The target is a bacterial L,D-TPase catalytic domain-containing protein.

Target sequence: MSRRSMMVGAAAGLAGCSAGPQVYTGPQVTRIQVFKGQRRMQLLHNNALLKEYGFQLGFTPEGHKVHEGDGRTPEGAYLIDRRNPNSRFHLSLGISYPNSNDVAYARSQGLDPGGDIFIHGTPDRWVGQTDWTWGCIAISNDEMDEVYQMVQTGTLVTIYA

Starting minibinder sequence: MLSYDQFRAYLRRQVPGKSDAELDALAARLYGSYQDYREQRIENGVSADDIGPDADALRAAEQ

Computed backbone of the complex, before any changes:
């Protein structure tokens, strides 16, 4: 009993587990650039372009986000601050909106700046739909699989008009 | 949570310059997205009463 268990466990466990989820082994993504007008999101190692994606935005795709429910996608400098492998949108990476400037501006207008802005996948219901989010940056699920593997918390995200 | 008619009224104020036909098409498309958005906020720990847009947000937008 113990002899079979030891031999089977030792031989099978380590070799078979190498087929687990793919792990990104390329250059570290040190920053992400999002160009809202051009609809290009770039993953960079310093100045070297690693990957580039199109996306859909919030339903008010022009202009910086001011408040909860405005359907705008933030513009400015942020960080990836969360990872969610169990997202209703397939996979999600959290962007650190609102920053202190966002909070100050919204509050000066008597508004709630909102929150929970992510880069995430696209449920089947929304495939092919233009600018269907409430401020998040949506890419295809296959693209999000790749991005999620490449990007860690702490990564700089700069979102341009 | 807004009813569809309330949601359409809210959208009119959020996206000025749309024709009635454009607004109707947008509202029909986005009502499901509104529901998904609210569920995401709830999953992230936001109280349902704090998730906009709701009837209070619509009334504020009308001012």
């Amino acid at each position: 009993m113990s002899r079979r268990s030891m031999m089977v466990g030792a031989a099978a466990g380590l070799a078979g587990c190498s087929a687990g989820p793919q792990v990104y082994t390329g250059p570290q993504v040190t920053r992400i650039q999002v160009f809202k007008g051009q609809r290009r999101m770039q993953l960079l190692h310093n100045n070297a372009l690693l990957k580039e994606y199109g996306f859909q935005l919030g339903f008010t795709p022009e202009g910086h986000k001011v408040h909860e429910g405005d359907g705008r996608t933030p513009e400015g400098a942020y960080l990836i601050d969360r990872r969610n492998p169990n997202s209703r949108f397939h996979l999600s990476l959290g962007i650190s909106y609102p920053n202190s400037n966002d909070v100050a501006y919204a509050r000066s207008q008597g508004l709630d700046p909102g929150g929970d802005i992510f880069i995430h996948g696209t449920p089947d219901r929304w495939v092919g739909q233009t600018d269907w989010t409430w401020g998040c940056i949506a890419i295809s699920n296959d693209e999000m699989d790749e991005v999620y593997q490449m990007v860690q918390t702490g990564t700089l995200v700069t979102i341009y008009a | 949570m807004l009813s569809y008619d309330q949601f359409r009224a809210y959208l009119r104020r959020q996206v000025p310059g749309k024709s009635d036909a454009e607004l109707d098409a947008l509202a029909a498309r986005l009502y499901g997205s509104y529901q998904d958005y609210r569920e995401q906020r709830i999953e992230n720990g936001v109280s349902a009463d704090d998730i906009g847009p709701d009837a209070d947000a619509l009334r504020a937008a009308e001012q």

All structures and binding effects described here are computed predictions, and none has been measured.

## Variant 1

Can a binder with Gln40 to Val and Glu62 to Arg out-bind the starting design? Yes, it is predicted to, by a wide margin.

On the binder's second helix, Gln40 lies against target Phe89 and Phe118 and hydrogen-bonds to the backbone of target Asp116. Val40 rests against target Arg88 and Phe89 instead. Elsewhere, binder Tyr10 gains packing against target Trp134, and the backbone of binder Gly52 bonds to target Glu68. Position 62 makes no lasting contact before or after, but neither edit can be credited alone. This variant becomes the baseline.

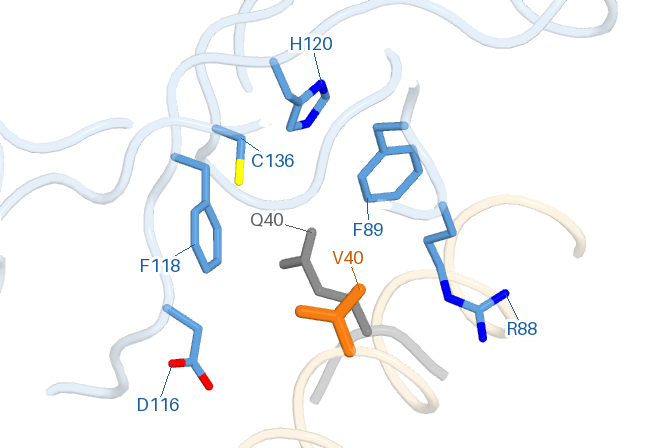
Gln40 to Val, with the old side chain gray, the new one orange and target residues, including Arg88, Phe89 and Phe118, blue. Each close-up shows one of several predicted models, with close polar atoms joined by dashes; the text counts only contacts that most of the models share.

## Variant 2

With Ser33 to Ala and Glu43 to Asp, would the binder hold the target more firmly? No, the predicted hold is less firm than the baseline's.

Binder Ser33 hydrogen-bonds to target Trp134 and the backbone of target Trp132. Alanine still touches target Trp126 but has no hydroxyl for those bonds, which may explain the loss. Binder Asp43 keeps the salt bridge to target Arg88.

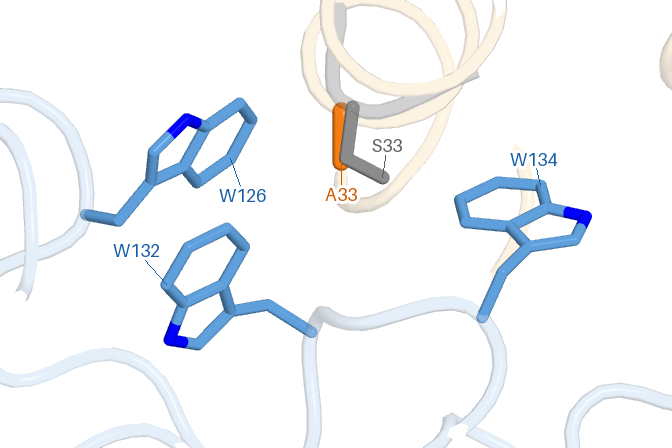
Ser33 to Ala beside target Trp126, Trp132 and Trp134.

## Variant 3

Are Arg41 to Lys and Glu43 to Asp a gain, a loss or a wash? A large predicted loss.

Binder Arg41 forms salt bridges with target Glu68 and Asp116, and binder Glu43 with target Arg88. The variant cannot be placed reliably on the target, so its contacts are unknown. Both edits preserve charge, suggesting that reach and shape also matter.

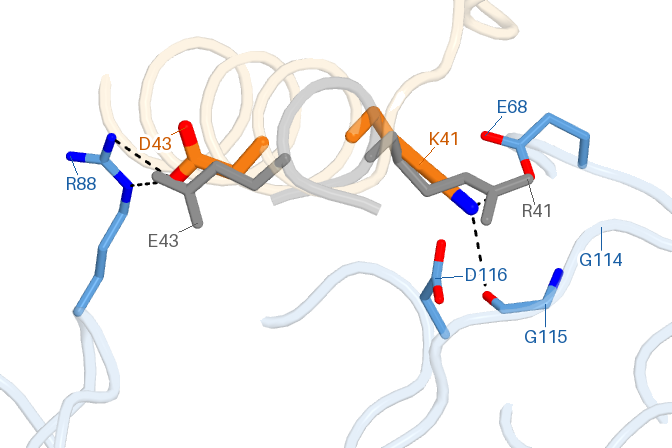
Arg41 to Lys and Glu43 to Asp near target Glu68, Arg88 and Asp116.

## Variant 4

Do Asp36 to Leu and Arg41 to Tyr make the binder–target association less stable? Yes, the modelled association becomes less stable.

Binder Asp36 pairs with target Arg88 and Arg125, whereas leucine only packs, against target Arg88, Phe89 and Trp126. Binder Tyr41 bonds to the backbone of target Asp116 but lacks arginine's salt bridges. The new contacts apparently cannot replace the lost charge pairing.

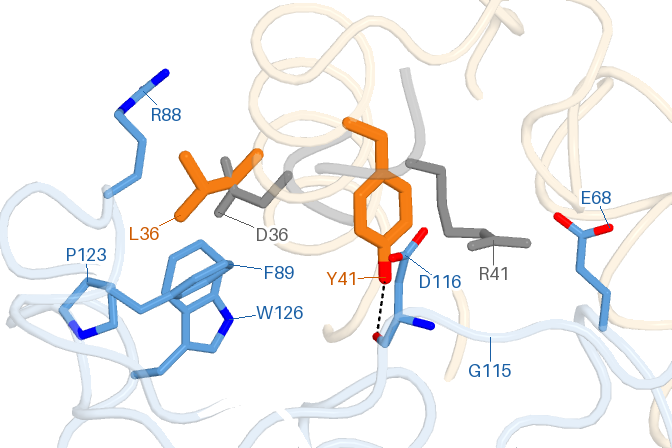
Asp36 to Leu and Arg41 to Tyr among target Glu68, Arg88, Phe89, Asp116 and Trp126.

## Variant 5

Can the variant with Tyr10 to Gln and Tyr37 to Val out-bind the baseline? No, it is predicted to fall far short.

Both binder tyrosines lie against target Trp134 and bond to the backbone of target Gly69, and Tyr37 also bonds to target Glu68. No dependable bound arrangement emerges without them, perhaps because neither replacement offers a broad ring to cover the tryptophan.

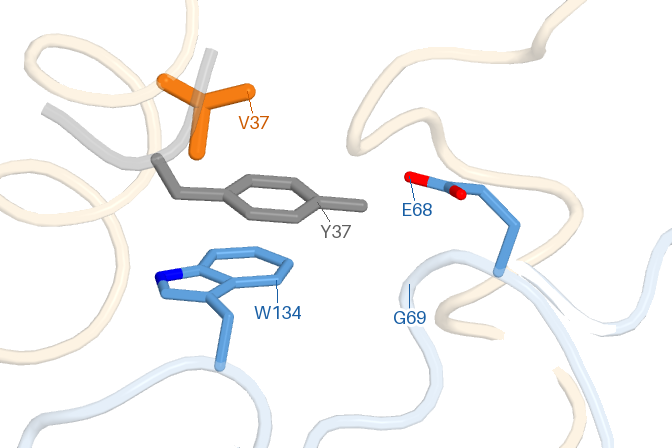
Tyr37 to Val, overlaid on the baseline pose, with target Glu68, Gly69 and Trp134.

## Variant 6

Would Glu43 to Asp and Gly52 to Asp give the binder a firmer hold? No, the computed hold is much weaker.

Position 43 loses its salt bridge to target Arg88, although binder Glu39 gains one. On the third helix, position 52 loses its backbone hydrogen bond to target Glu68. An aspartate there may be repelled by that glutamate, or fit poorly where glycine needs no room.

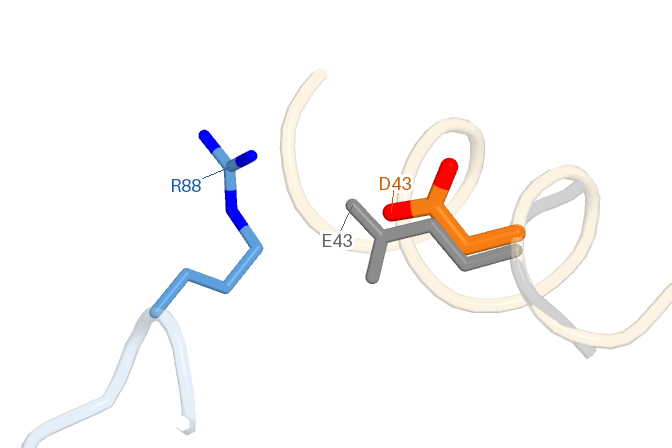
Glu43 to Asp beside target Arg88.

## Variant 7

Gain, loss or wash for Arg41 to Glu with Glu43 to Val? A loss in predicted binding.

Reversing the charge at position 41 removes the salt bridges to target Glu68 and Asp116. The binder shifts, leaving its Glu41 against target Arg88 and its Val43 against target Asn86, while binder Tyr10 and Tyr37 lose hydrogen bonds. Repulsion from the target's acidic patch plausibly contributes.

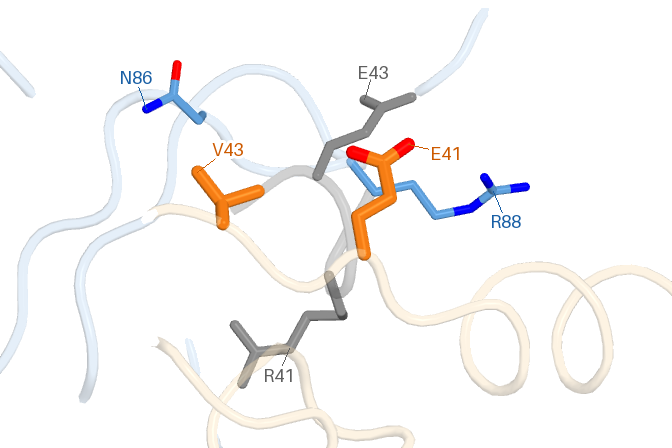
Arg41 to Glu and Glu43 to Val near target Asn86 and Arg88, with the old binder overlaid on the new pose.

## Variant 8

Do Ser33 to Arg and Gly52 to Asn destabilize the association? Yes, it is predicted to be far less stable.

Binder Ser33 nestles among target Trp126, Trp132 and Trp134, and binder Gly52 meets target Glu68 through its backbone. The variant's placement is too uncertain to show new contacts, but larger side chains could crowd either site.

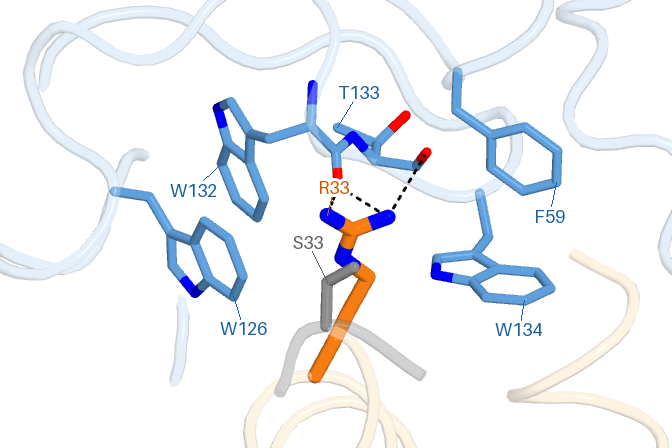
Ser33 to Arg among target Phe59, Trp126, Trp132 and Trp134.

## Variant 9

Can a binder carrying Arg41 to Glu and Glu43 to Ile out-bind the baseline? No, its predicted binding falls well short.

The salt bridges at both positions disappear. Binder Glu41 finds no consistent partner, and Ile43 only grazes target Arg88. The binder shifts again, losing hydrogen bonds to target Glu68 and Gly69. The contacts do not clearly explain why this costs more than variant 7.

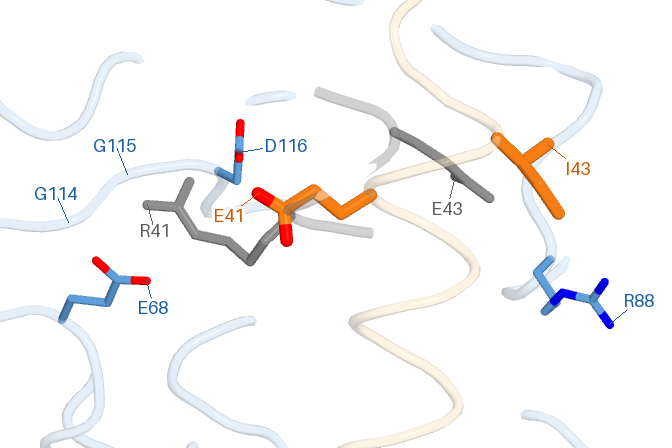
Arg41 to Glu and Glu43 to Ile near target Glu68, Arg88 and Asp116.

## Variant 10

With Tyr37 to Met and Arg41 to Gln, would the binder hold on more firmly? No, it is expected to hold far less firmly.

Both original residues engage target Glu68, and the variant has no trustworthy docked position. Methionine lacks tyrosine's ring and hydroxyl, and glutamine lacks arginine's charge, so either edit could be responsible.

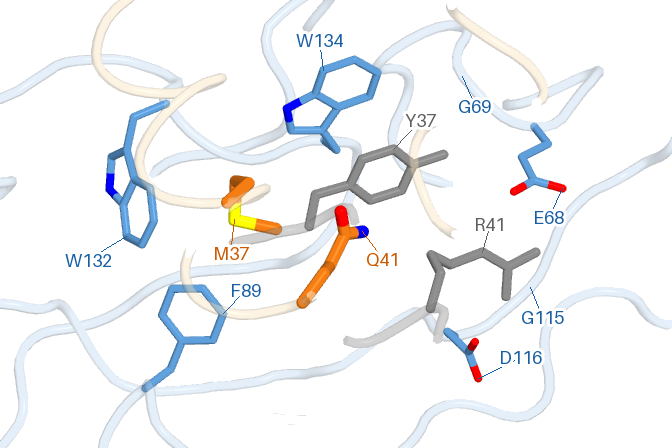
Tyr37 to Met and Arg41 to Gln near target Glu68, Gly69, Asp116 and Trp134.

## Variant 11

Do Phe7 to Asp and Val40 to Leu add up to a gain, a loss or a wash? A heavy loss, as modelled.

On the first helix, binder Phe7 leans on target Trp134, while on the second, Val40 touches target Arg88 and Phe89. How the variant would sit is unresolved. Putting a charge in place of a nonpolar ring is a likely cost, though the bulkier leucine may contribute.

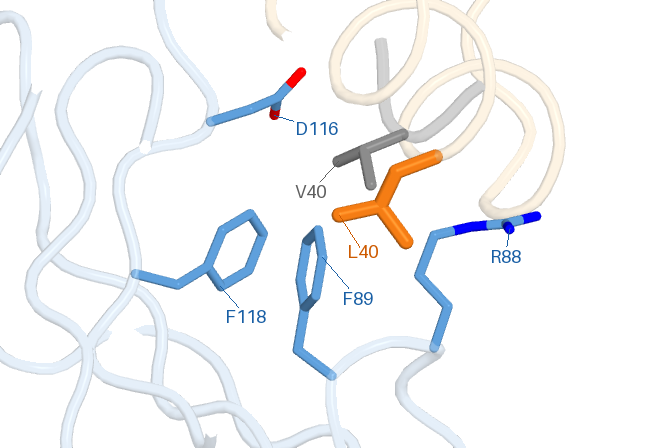
Val40 to Leu, overlaid on the baseline pose, with target Arg88, Phe89, Asp116 and Phe118.

## Variant 12

Do Arg41 to His and Asn44 to Lys make the association less stable? Yes, its computed stability drops sharply.

Binder Arg41 and Asn44 both contact target Asp116, but the new side chains cannot be located with confidence. Histidine is shorter than arginine and mostly neutral, and a positive charge at position 44 apparently does not compensate.

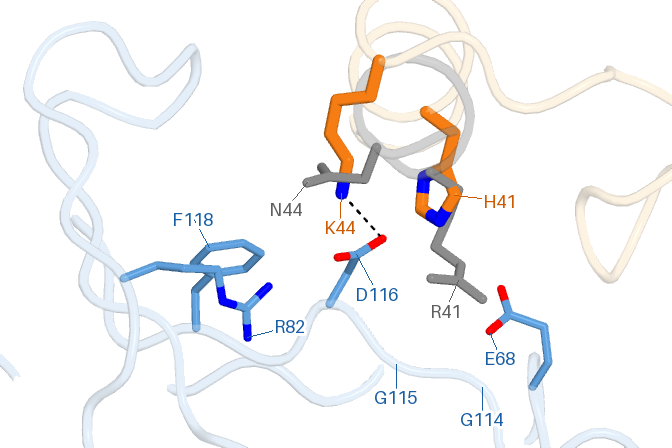
Arg41 to His and Asn44 to Lys near target Glu68, Arg82 and Asp116.

## Variant 13

Can the variant with Tyr37 to Trp and Val40 to Gln out-bind the baseline? Yes, the prediction is that it can.

Binder Trp37 gives up tyrosine's hydrogen bonds but spreads across target Glu68, Gly69 and Trp134. The restored Gln40 lies against target Phe89 and Phe118, and binder Asn44 regains its hydrogen bond to target Asp116. Broader aromatic packing may help, and valine at position 40 appears dispensable in this setting. Both edits enter the baseline.

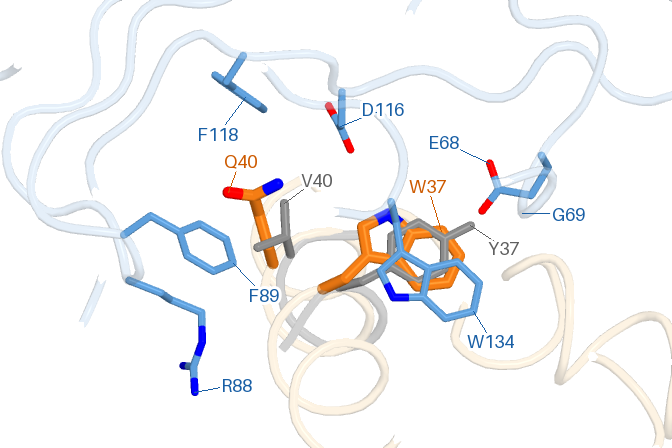
Tyr37 to Trp and Val40 to Gln among target Glu68, Gly69, Phe89, Phe118 and Trp134.

## Variant 14

Would Arg41 to Ser and Ile51 to Trp tighten the binder's hold? No, they are predicted to loosen it greatly.

In a binder loop, Ile51 only brushes target Glu68, whereas Trp51 packs against it and hydrogen-bonds to it. Binder Ser41, however, hardly reaches target Asp116 and forms no salt bridges. That loss probably outweighs the added contact.

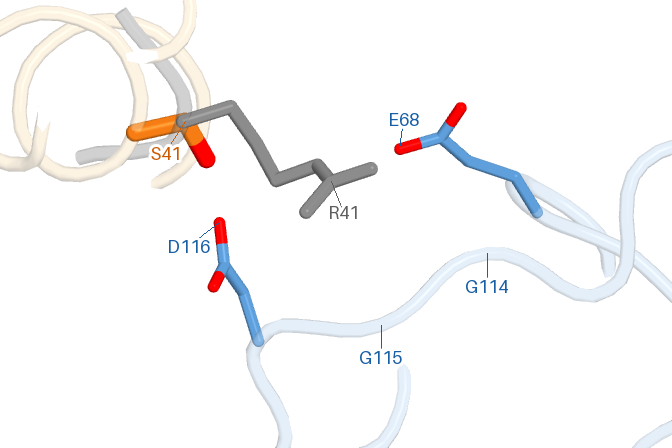
Arg41 to Ser near target Glu68, Gly115 and Asp116.

## Variant 15

Is Leu11 to Met with Glu39 to Asp a gain, a loss or a wash? A predicted gain.

Binder Leu11 touches target Phe59, and the longer, flexible methionine reaches target Trp134 as well. Binder Asp39 keeps glutamate's packing against target Arg88 and adds a salt bridge to it. Either could account for the improvement, and both join the baseline.

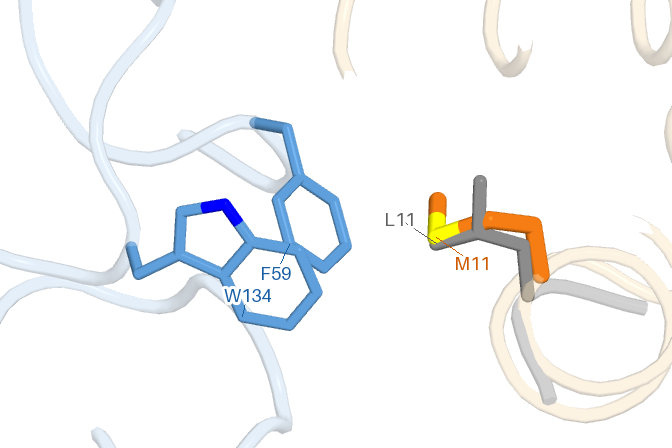
Leu11 to Met beside target Phe59 and Trp134.

## Variant 16

Do Trp37 to Tyr and Gly52 to Ala make the association less stable? Yes, the modelled complex is much less stable.

Binder Tyr37 recovers a hydrogen bond to target Glu68 and still touches target Trp134, but loses tryptophan's packing against target Glu68 and Gly69. Binder Ala52 rests against that glutamate, which Gly52 only skims. Since tyrosine serves in earlier baselines, the added methyl group may share the blame, though the contacts leave the size of the loss unexplained.

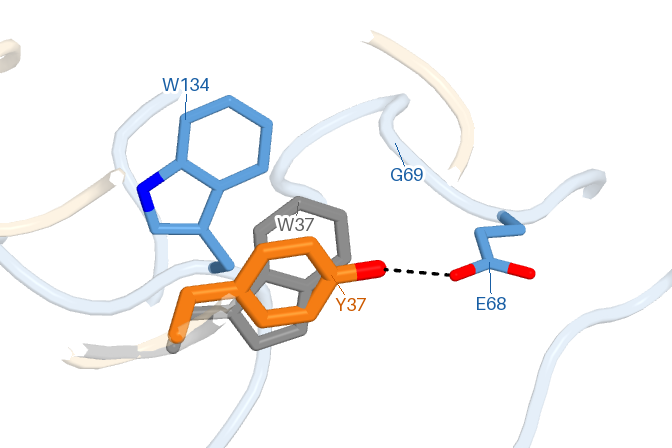
Trp37 to Tyr beside target Glu68, Gly69 and Trp134.

## What the target wants from a binder

The best design is variant 15, predicted to bind far better than the start. It carries Leu11 to Met, Tyr37 to Trp, Glu39 to Asp and Glu62 to Arg, with position 40 back at glutamine.

Final sequence: MLSYDQFRAYMRRQVPGKSDAELDALAARLYGSYQDWRDQRIENGVSADDIGPDADALRAARQ

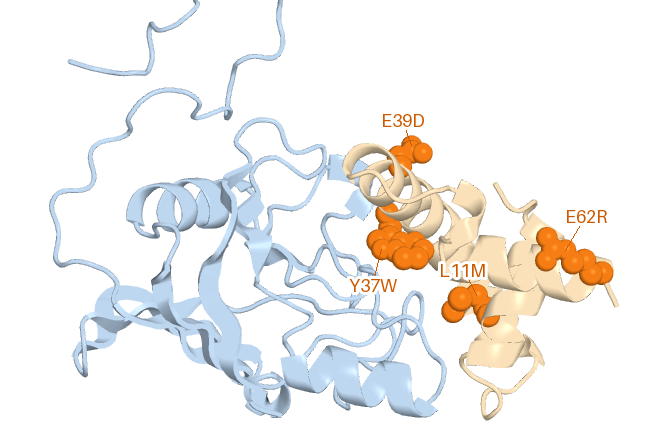
The final complex, with the target pale blue, the binder pale orange and side chains that differ from the start as orange spheres.

Because the edits come in pairs, preferences at single positions are inferences. The predictions favor aromatic and nonpolar side chains around target Trp134, supplied by binder Phe7, Tyr10, Met11, Tyr34, Trp37 and Pro53. They also favor a small hydrogen-bonding residue, binder Ser33, among the target's tryptophans. Binder position 40 accommodates glutamine or valine against target Phe89.

The favored charges complement the target's. Binder Arg41 spans target Glu68 and Asp116, supported by binder Asn44, and every variant replacing that arginine fares worse, even with lysine. Binder Asp36 pairs with target Arg125, and binder Asp39 and Glu43 with target Arg88.

The predictions argue against removing these salt bridges, shortening binder Glu43, stripping rings from around target Trp134, or replacing binder Ser33 or Gly52.